Tuning an antibody against a Microgenomates carrier domain

A proline set in a helix is the landmark of this site, its nonpolar ring offering a small platform amid polar and charged neighbours. It belongs to a carrier domain-containing protein from the Microgenomates group, and the binder is an antibody Fv.

Target sequence: MDRQDILKTIQTVCSETIGIDPKEITPHADLRDDLGLSLPDIANILTNLQAPLHLVIPKEQVKSLLVDMVTVEDIITFVEDELVMS

Starting antibody: VH: EVKLVESGGGLVKPGGSLKLSCAASGFIFNKIPMSWVRQTPEKRLEWVATILSNGNIVYSLDSVKGRFTFFRDNARNTLYLQMSSLRSEDTAMYFCSRGEHSQPFAYWGQGTLVTVSS VL: DVLMTQTPLSLPVGLGDQASISCRSSQSLVRSKGRSSLEWYLQKPGQSPKLLIYKGSERASGVPDRFSGSGSGTDFTLKISRVEAEDLGVYYCFQDLYEPFTFGGGTKLEIK

Modelled complex:
Amino acid sequence: MDRQDILKTIQTVCSETIGIDPKEITPHADLRDDLGLSLPDIANILTNLQAPLHLVIPKEQVKSLLVDMVTVEDIITFVEDELVMS
Amino acid sequence: EVKLVESGGGLVKPGGSLKLSCAASGFIFNKIPMSWVRQTPEKRLEWVATILSNGNIVYSLDSVKGRFTFFRDNARNTLYLQMSSLRSEDTAMYFCSRGEHSQPFAYWGQGTLVTVSS
Amino acid sequence: DVLMTQTPLSLPVGLGDQASISCRSSQSLVRSKGRSSLEWYLQKPGQSPKLLIYKGSERASGVPDRFSGSGSGTDFTLKISRVEAEDLGVYYCFQDLYEPFTFGGGTKLEIK
């Protein structure tokens, strides 16, 4: 699964969860400033990415992951790192 | 079309327990984080908790941790709040709410009243 | 905790007047140089709160354009250009940038 496939999955999950226009979801987009996502919104998106991306994110790690997640690119990089480790 | 209906409020003594429910309809419940917000008799609004779509991750006030358990039944489209060790400061109208499109509390129920008094 | 201070606590107005409500946060609500994590809610008598403004300045669906939000950092303002009877109630600001998420104490808009 390449970066474009990961980005499309993020766009789908964001649209389904919060109703954000997929066109606004670019790698450079700031999760809080550009997309208006709250911390629980971001956590919920990470949770909903698990099934379509075949990821397991331990629930106790979700809050700590948010500390480093500023942009959509940060989510993409996290997913890439997880898929390499699988 | 979105509809949220809280129930289960009542009068309870300090130290008591109470279980609140929020019945949801008009949207895909199992994809959406849900929140509890309360309004005190002084009309202050307090965010209480946000429960993620899978129910496993909960953000909440420290003052309710260990006393309130937040959960959801996605098959029944219902949000729950189990309260225990209730205190007088927990007296409030309890609302459930959901967000939409970067709007944290876009939809609210009518609320259910919890009164904690001797 | 982020303290949200609203002024005034009560704002008597005449119908058709301009109204201005202030919200001040104890910490900046801007994470980068973009929009603020600040919302405004109106609770009319006997009703649940309803969202008016999100991201500091964006009107929620169905909210009339006489409502406008402005400000940045720690200082925010909600303006109503021409107050109508349906605008009466209590206005709350809210931040969701820092846990615990917190509301302001409210501003009651009422007829003088």

Every structure and binding effect described here comes from computation, not experiment. Numbering runs sequentially along each chain; antibody residues are marked heavy or light, and all others belong to the target. Each mutant is built on, and compared with, the best design so far, called the baseline.

Mutant 1. Heavy Leu52Tyr + light Arg31Ser replaces a CDR-H2 leucine lying against Pro40, Ala43 and Asn44, and a CDR-L1 arginine beside the like-charged Arg32. Grafting the pair onto the baseline greatly loosens its predicted grip. No reliable complex emerges. Tyrosine may be too bulky against this helix, but either substitution could be responsible.

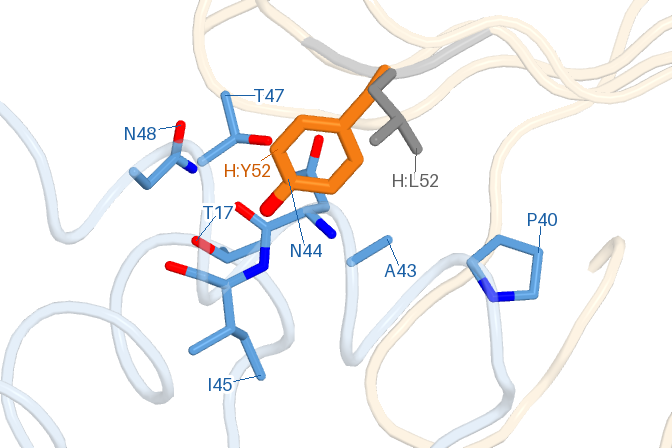
Heavy Leu52Tyr overlaid on the baseline pose near Pro40, Ala43 and Asn44, with the old side chain gray, the new one orange and target residues blue. Dashes in these pictures mark polar contacts in a single prediction; the text goes by what most predictions agree on, which may be fewer bonds.

Mutant 2. Heavy Leu52Phe + light Ser32Gly changes the same leucine and a CDR-L1 serine that hydrogen-bonds to Asp33. Computed binding is much weaker, and the antibody's placement is uncertain. An aromatic ring may again crowd the helix, although glycine could also make the light-chain loop too flexible.

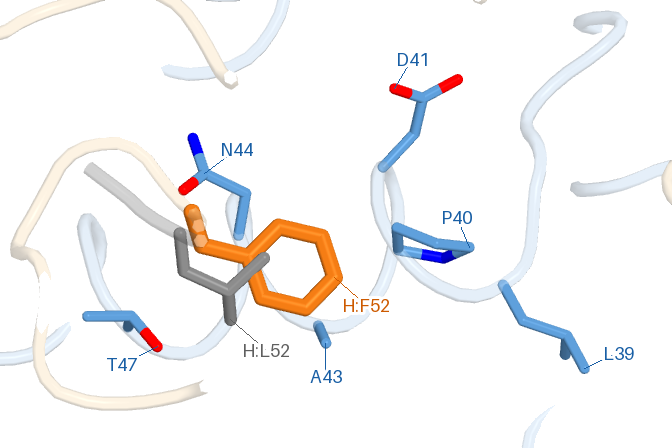
Heavy Leu52Phe overlaid on the baseline pose near Pro40, Ala43 and Asn44.

Mutant 3. Heavy Pro33Asp + heavy Ser53Ile alters a CDR-H1 proline resting on Asn44 and a CDR-H2 serine hydrogen-bonded to Asn44 and Asn48. This sequence is predicted to bind far more loosely, with no dependable binding geometry. Losing both a rigid ring and a hydroxyl around Asn44 is a plausible cause.

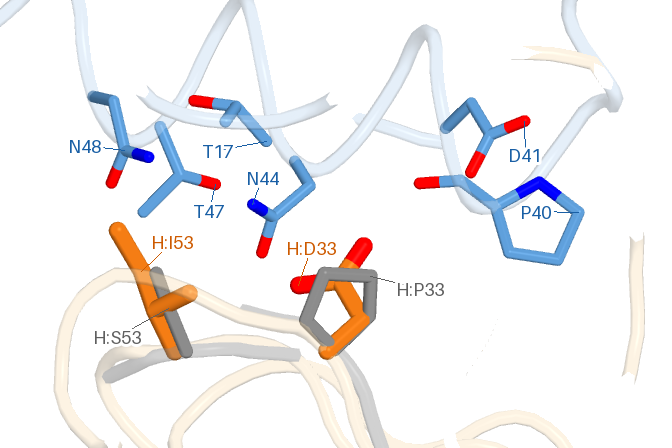
Heavy Pro33Asp + heavy Ser53Ile overlaid on the baseline pose near Asn44 and Asn48.

Mutant 4. Light Phe101Leu swaps the CDR-L3 ring that sits against Pro40 for a branched side chain. This substitution sharply weakens the modelled grip, leaving no convincing complex. Aromatic faces stack well on proline, and leucine probably cannot supply that surface.

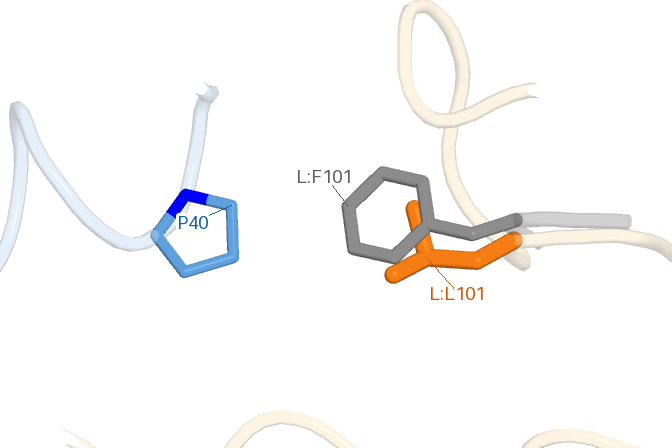
Light Phe101Leu beside Pro40.

Mutant 5. Heavy Ser53Leu changes only the serine that bonds to Asn44 and Asn48. The computed result is much weaker binding, with no settled orientation. Like isoleucine, leucine adds bulk and has no hydrogen-bonding group, suggesting that these asparagines need a small polar partner.

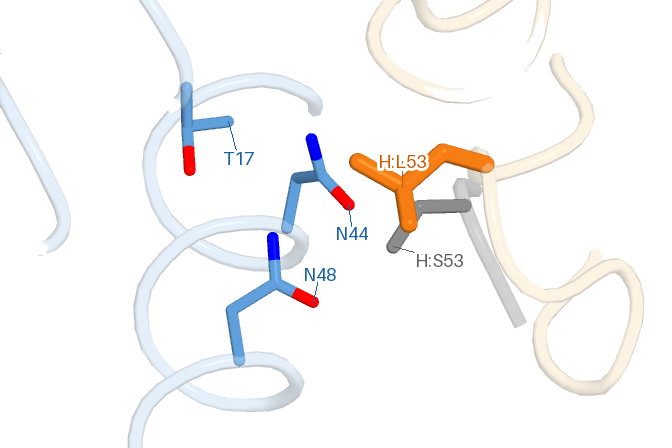
Heavy Ser53Leu near Thr17, Asn44 and Asn48.

Mutant 6. Light Leu97Glu replaces a CDR-L3 leucine that only grazes Arg32 and Leu39. The sequence is predicted to bind far more tightly and becomes the baseline. Light Glu97 forms a salt bridge and a backbone hydrogen bond with Arg32, while light Asp96 gives up its own backbone bond there. Heavy His101 also gains contact with Ile18 and Leu35. The likely benefit is that an underused nonpolar side chain now complements a positive charge.

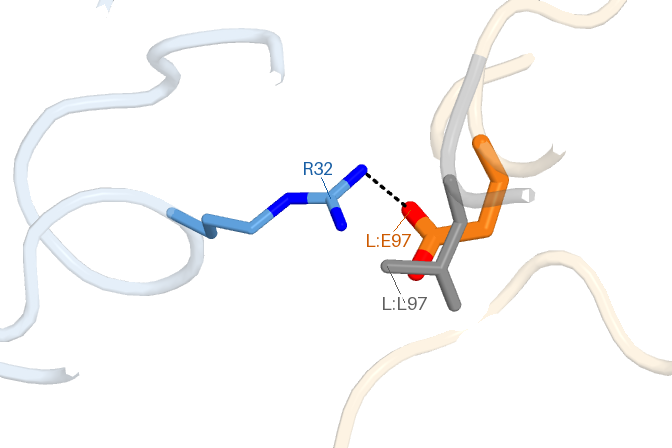
Light Leu97Glu beside Arg32.

Mutant 7. Heavy Asn54Ser shortens a CDR-H2 residue that leans on Thr47. Grafting it onto the baseline loosens the predicted grip. Serine hardly reaches Thr47, and light Arg35 loses a hydrogen bond to the Asp34 backbone. The position seems to need asparagine's length.

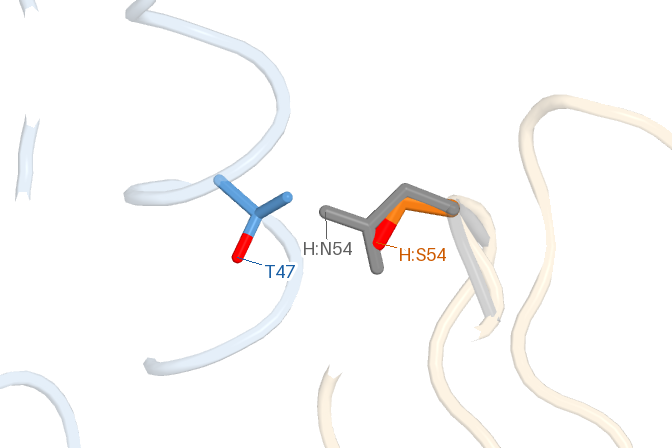
Heavy Asn54Ser beside Thr47.

Mutant 8. Heavy Thr50Leu + heavy Tyr59Gln changes, in CDR-H2, a threonine just brushing Pro40 and a tyrosine that contacted Pro40, Ala43 and Lys63 in the starting design. Computed binding is much weaker, and no trustworthy complex forms. Leucine may crowd the proline, or glutamine may lack the ring's broad surface; the pair cannot separate these ideas.

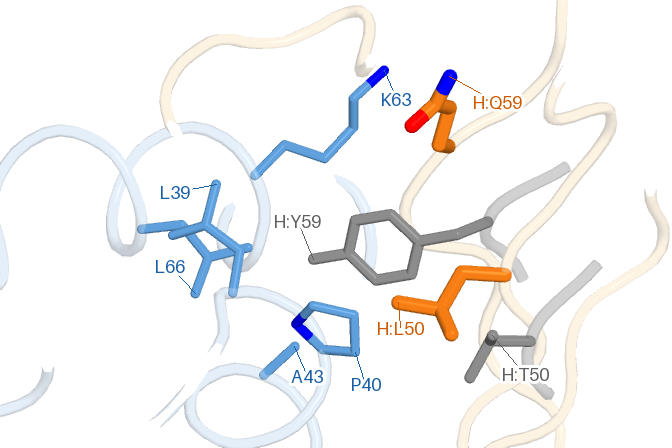
Heavy Thr50Leu + heavy Tyr59Gln near Pro40, Ala43 and Lys63.

Mutant 9. Light Arg35Lys replaces a CDR-L1 arginine that hydrogen-bonds to the backbone of Arg32, Asp33 and Asp34 and touches Asp33 and Gly36. This sequence is expected to bind far more loosely. Lysine keeps only a faint contact with Asp33. Charge is preserved, so what probably matters is arginine's flat guanidinium group, which can span neighbouring backbone carbonyls.

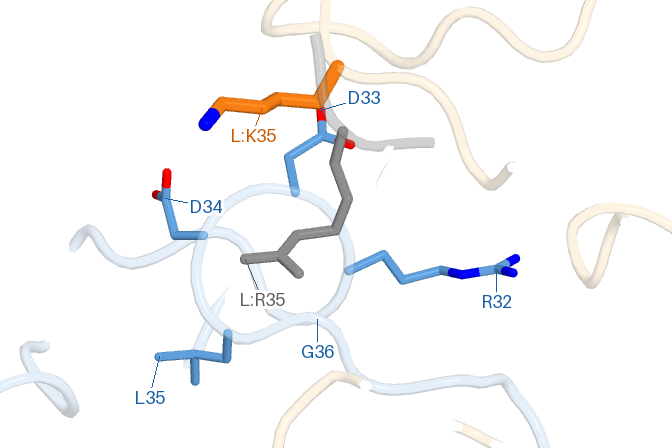
Light Arg35Lys beside the stretch from Arg32 to Gly36.

Mutant 10. Heavy Leu52His + light Arg35Pro changes the leucine over Pro40, Ala43 and Asn44 along with that backbone-binding arginine. Together they greatly loosen the predicted grip, and the complex is poorly defined. Proline cannot donate hydrogen bonds, which may be explanation enough, so histidine's share is unknown.

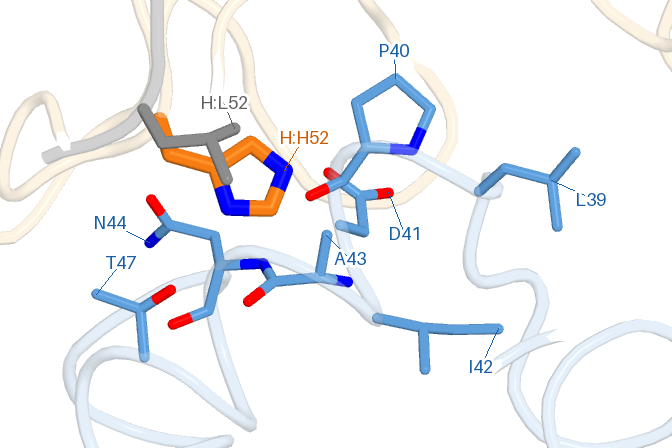
Heavy Leu52His overlaid on the baseline pose near Pro40, Ala43 and Asn44.

Mutant 11. Heavy His101Tyr replaces a CDR-H3 histidine that touches Ile18, Ile20 and Leu35, hydrogen-bonds to the Leu35 backbone and pairs backbone to backbone with Ile18. The calculation gives much weaker binding. Tyrosine retains the Ile20 and Leu35 interactions but loses Ile18 entirely, which may account for the drop.

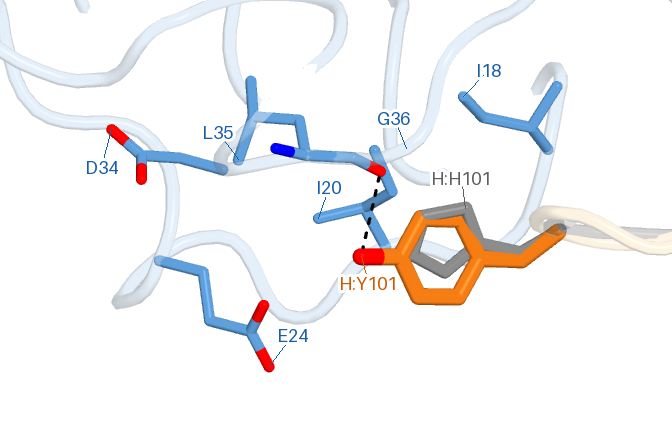
Heavy His101Tyr among Ile18, Ile20 and Leu35.

Mutant 12. Heavy Val58Leu + light Ser32Pro changes a CDR-H2 valine whose backbone bonds to Lys63, and the serine bonded to Asp33. The sequence is predicted to bind more tightly, and both substitutions enter the baseline. Heavy Leu58 keeps the backbone bond and reaches Pro40, Ala43 and Lys63, while heavy Leu52 slips off Pro40. Light Pro32 makes no lasting contact, and heavy Ser102 gains a backbone bond to Gly36. Added packing or a stiffer CDR-L1 could each contribute.

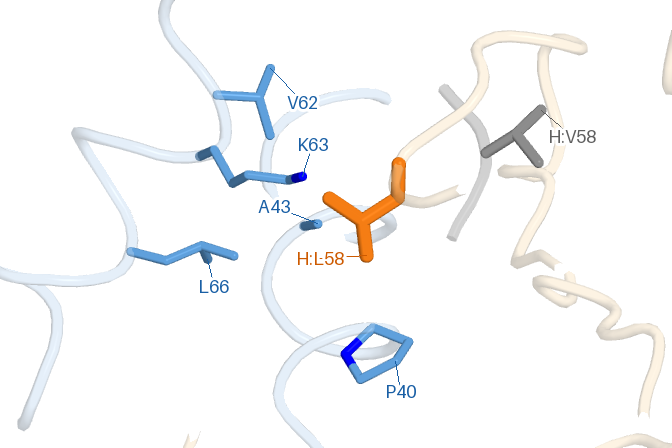
Heavy Val58Leu near Pro40, Ala43 and Lys63.

Mutant 13. Heavy Ile32Phe + light Arg31Lys alters a CDR-H1 isoleucine on Thr17 and an arginine that now forms salt bridges with Asp30 and Asp33. Grafting these in greatly loosens the modelled grip. Phenylalanine only skims Thr17 and Asn44, while lysine loses the salt bridges yet stays near the positive Arg32. Either change could be costly.

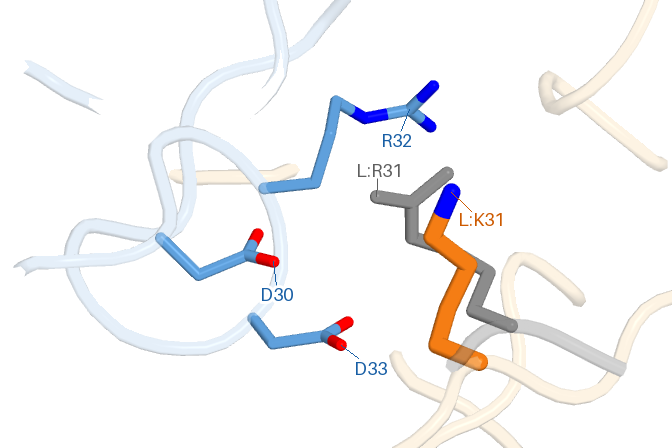
Light Arg31Lys near Asp30, Arg32 and Asp33.

Mutant 14. Heavy Leu52Glu + heavy Ser102Asp replaces the leucine on Ala43 and Asn44 and the CDR-H3 serine against Gly36. Computed binding is far weaker. Glutamate keeps Ala43 and trades Asn44 for a hydrogen bond to Thr47; aspartate preserves the Gly36 contacts. Light Arg31 loses its bridge to Asp30. Partly burying new negative charges against an acidic target may cost more than the added bond returns.

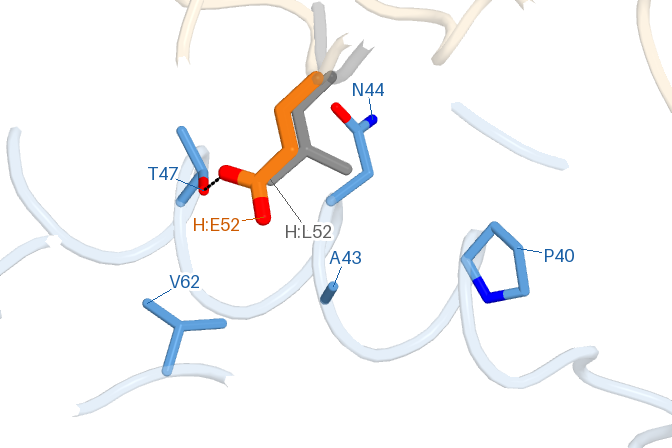
Heavy Leu52Glu near Ala43, Asn44 and Thr47.

Mutant 15. Heavy His101Trp enlarges the histidine, which in this baseline bonds to the Leu35 backbone and touches Gly36. The sequence is predicted to bind about as tightly as before and is not kept. Tryptophan preserves that bond and lies against Ile18, Ile20 and Leu35, but heavy Ser102 loses Gly36. Gains and losses may cancel. Unlike tyrosine, it reaches Ile18, so size alone is unlikely to explain mutant 11.

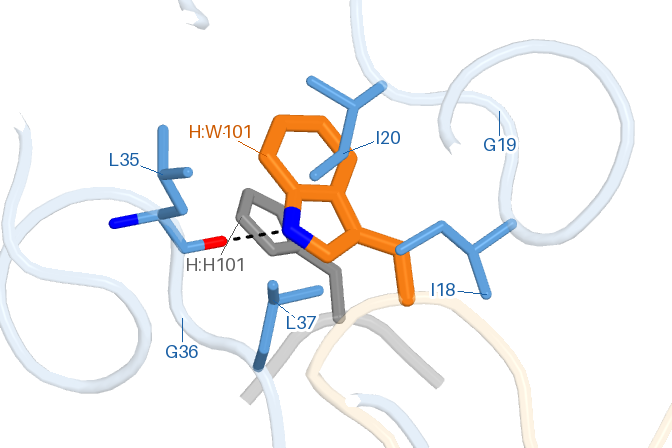
Heavy His101Trp among Ile18, Ile20, Leu35 and Gly36.

Mutant 16. Heavy Leu58Asp replaces the leucine that touches Pro40, Ala43 and Lys63 and bonds to Lys63 through its backbone. The substitution leaves the predicted grip essentially unchanged, so the baseline stands. Only the backbone bond survives, while heavy Leu52 regains Pro40 and heavy Ile57 regains Lys59. Leucine's packing appears dispensable, which cautions against crediting it for mutant 12.

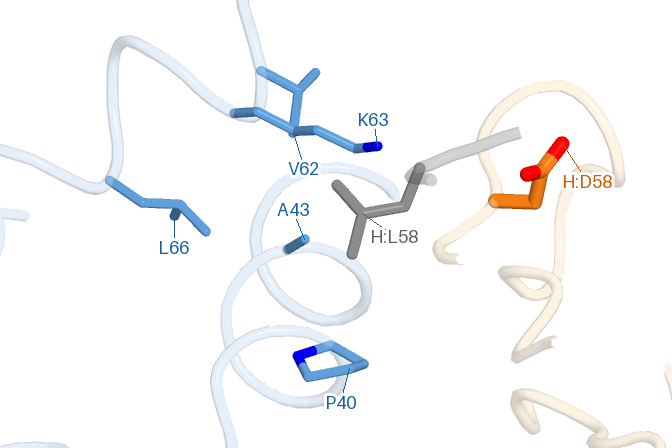
Heavy Leu58Asp near Pro40, Ala43 and Lys63.

Mutant 17. Heavy Asn54Asp puts a charge on the residue leaning on Thr47. Computed binding is tighter, and the substitution is kept. Aspartate holds the Thr47 contact that the shorter serine largely lost. Heavy Asn56 gains a hydrogen bond to the Lys59 backbone, and heavy Lys31 gains Thr17 and a backbone bond to Asn48, though a few contacts elsewhere lapse. Aspartate forms no salt bridge, so its own contacts do not explain the gain.

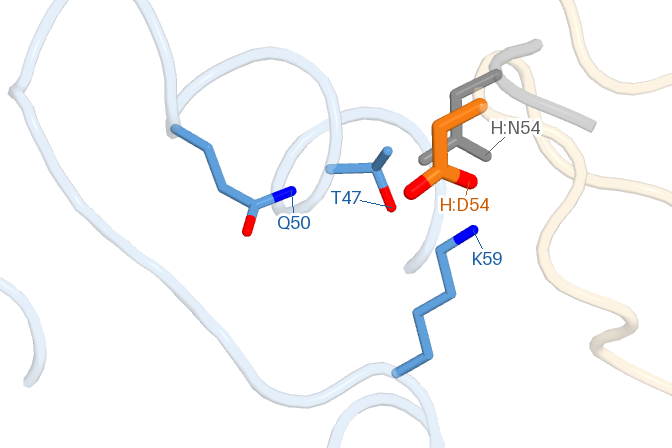
Heavy Asn54Asp near Thr47, Gln50 and Lys59.

The best design is mutant 17, carrying heavy Asn54Asp + heavy Val58Leu + light Ser32Pro + light Leu97Glu. It is predicted to bind far better than the starting antibody, through a confidently modelled interface.

Final antibody: VH: EVKLVESGGGLVKPGGSLKLSCAASGFIFNKIPMSWVRQTPEKRLEWVATILSDGNILYSLDSVKGRFTFFRDNARNTLYLQMSSLRSEDTAMYFCSRGEHSQPFAYWGQGTLVTVSS VL: DVLMTQTPLSLPVGLGDQASISCRSSQSLVRPKGRSSLEWYLQKPGQSPKLLIYKGSERASGVPDRFSGSGSGTDFTLKISRVEAEDLGVYYCFQDEYEPFTFGGGTKLEIK

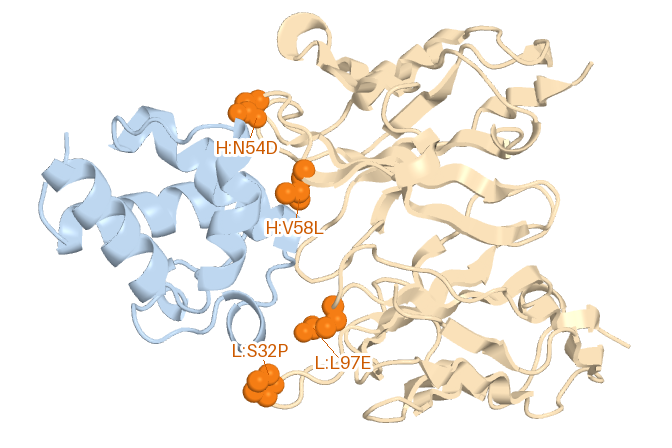
The final complex, with the target pale blue, the antibody pale orange and side chains that differ from the start as orange spheres.

What does this target want? Around the Pro40 helix, the predictions favor an aromatic ring at light 101, a small hydrogen-bonding residue at heavy 53 for Asn44 and Asn48, and aspartate at heavy 54 against Thr47. Leucine is the safest choice at heavy 52, although its replacements were only tested in pairs. Heavy 58 offers its backbone to Lys63 and tolerates quite different side chains.

Around Arg32, the predictions favor glutamate at light 97 and arginine at light 35, probably with arginine at light 31 too; proline suits light 32. Heavy 101 takes histidine or tryptophan beside Ile18, Ile20 and Leu35. The untested salt bridges from heavy Lys31 to Glu16 and light Glu99 to Lys63 persist in the final model. The predictions argue against large nonpolar residues at heavy 53, serine at heavy 54, tyrosine at heavy 101, and swaps that only look conservative, such as lysine at light 35 or leucine at light 101.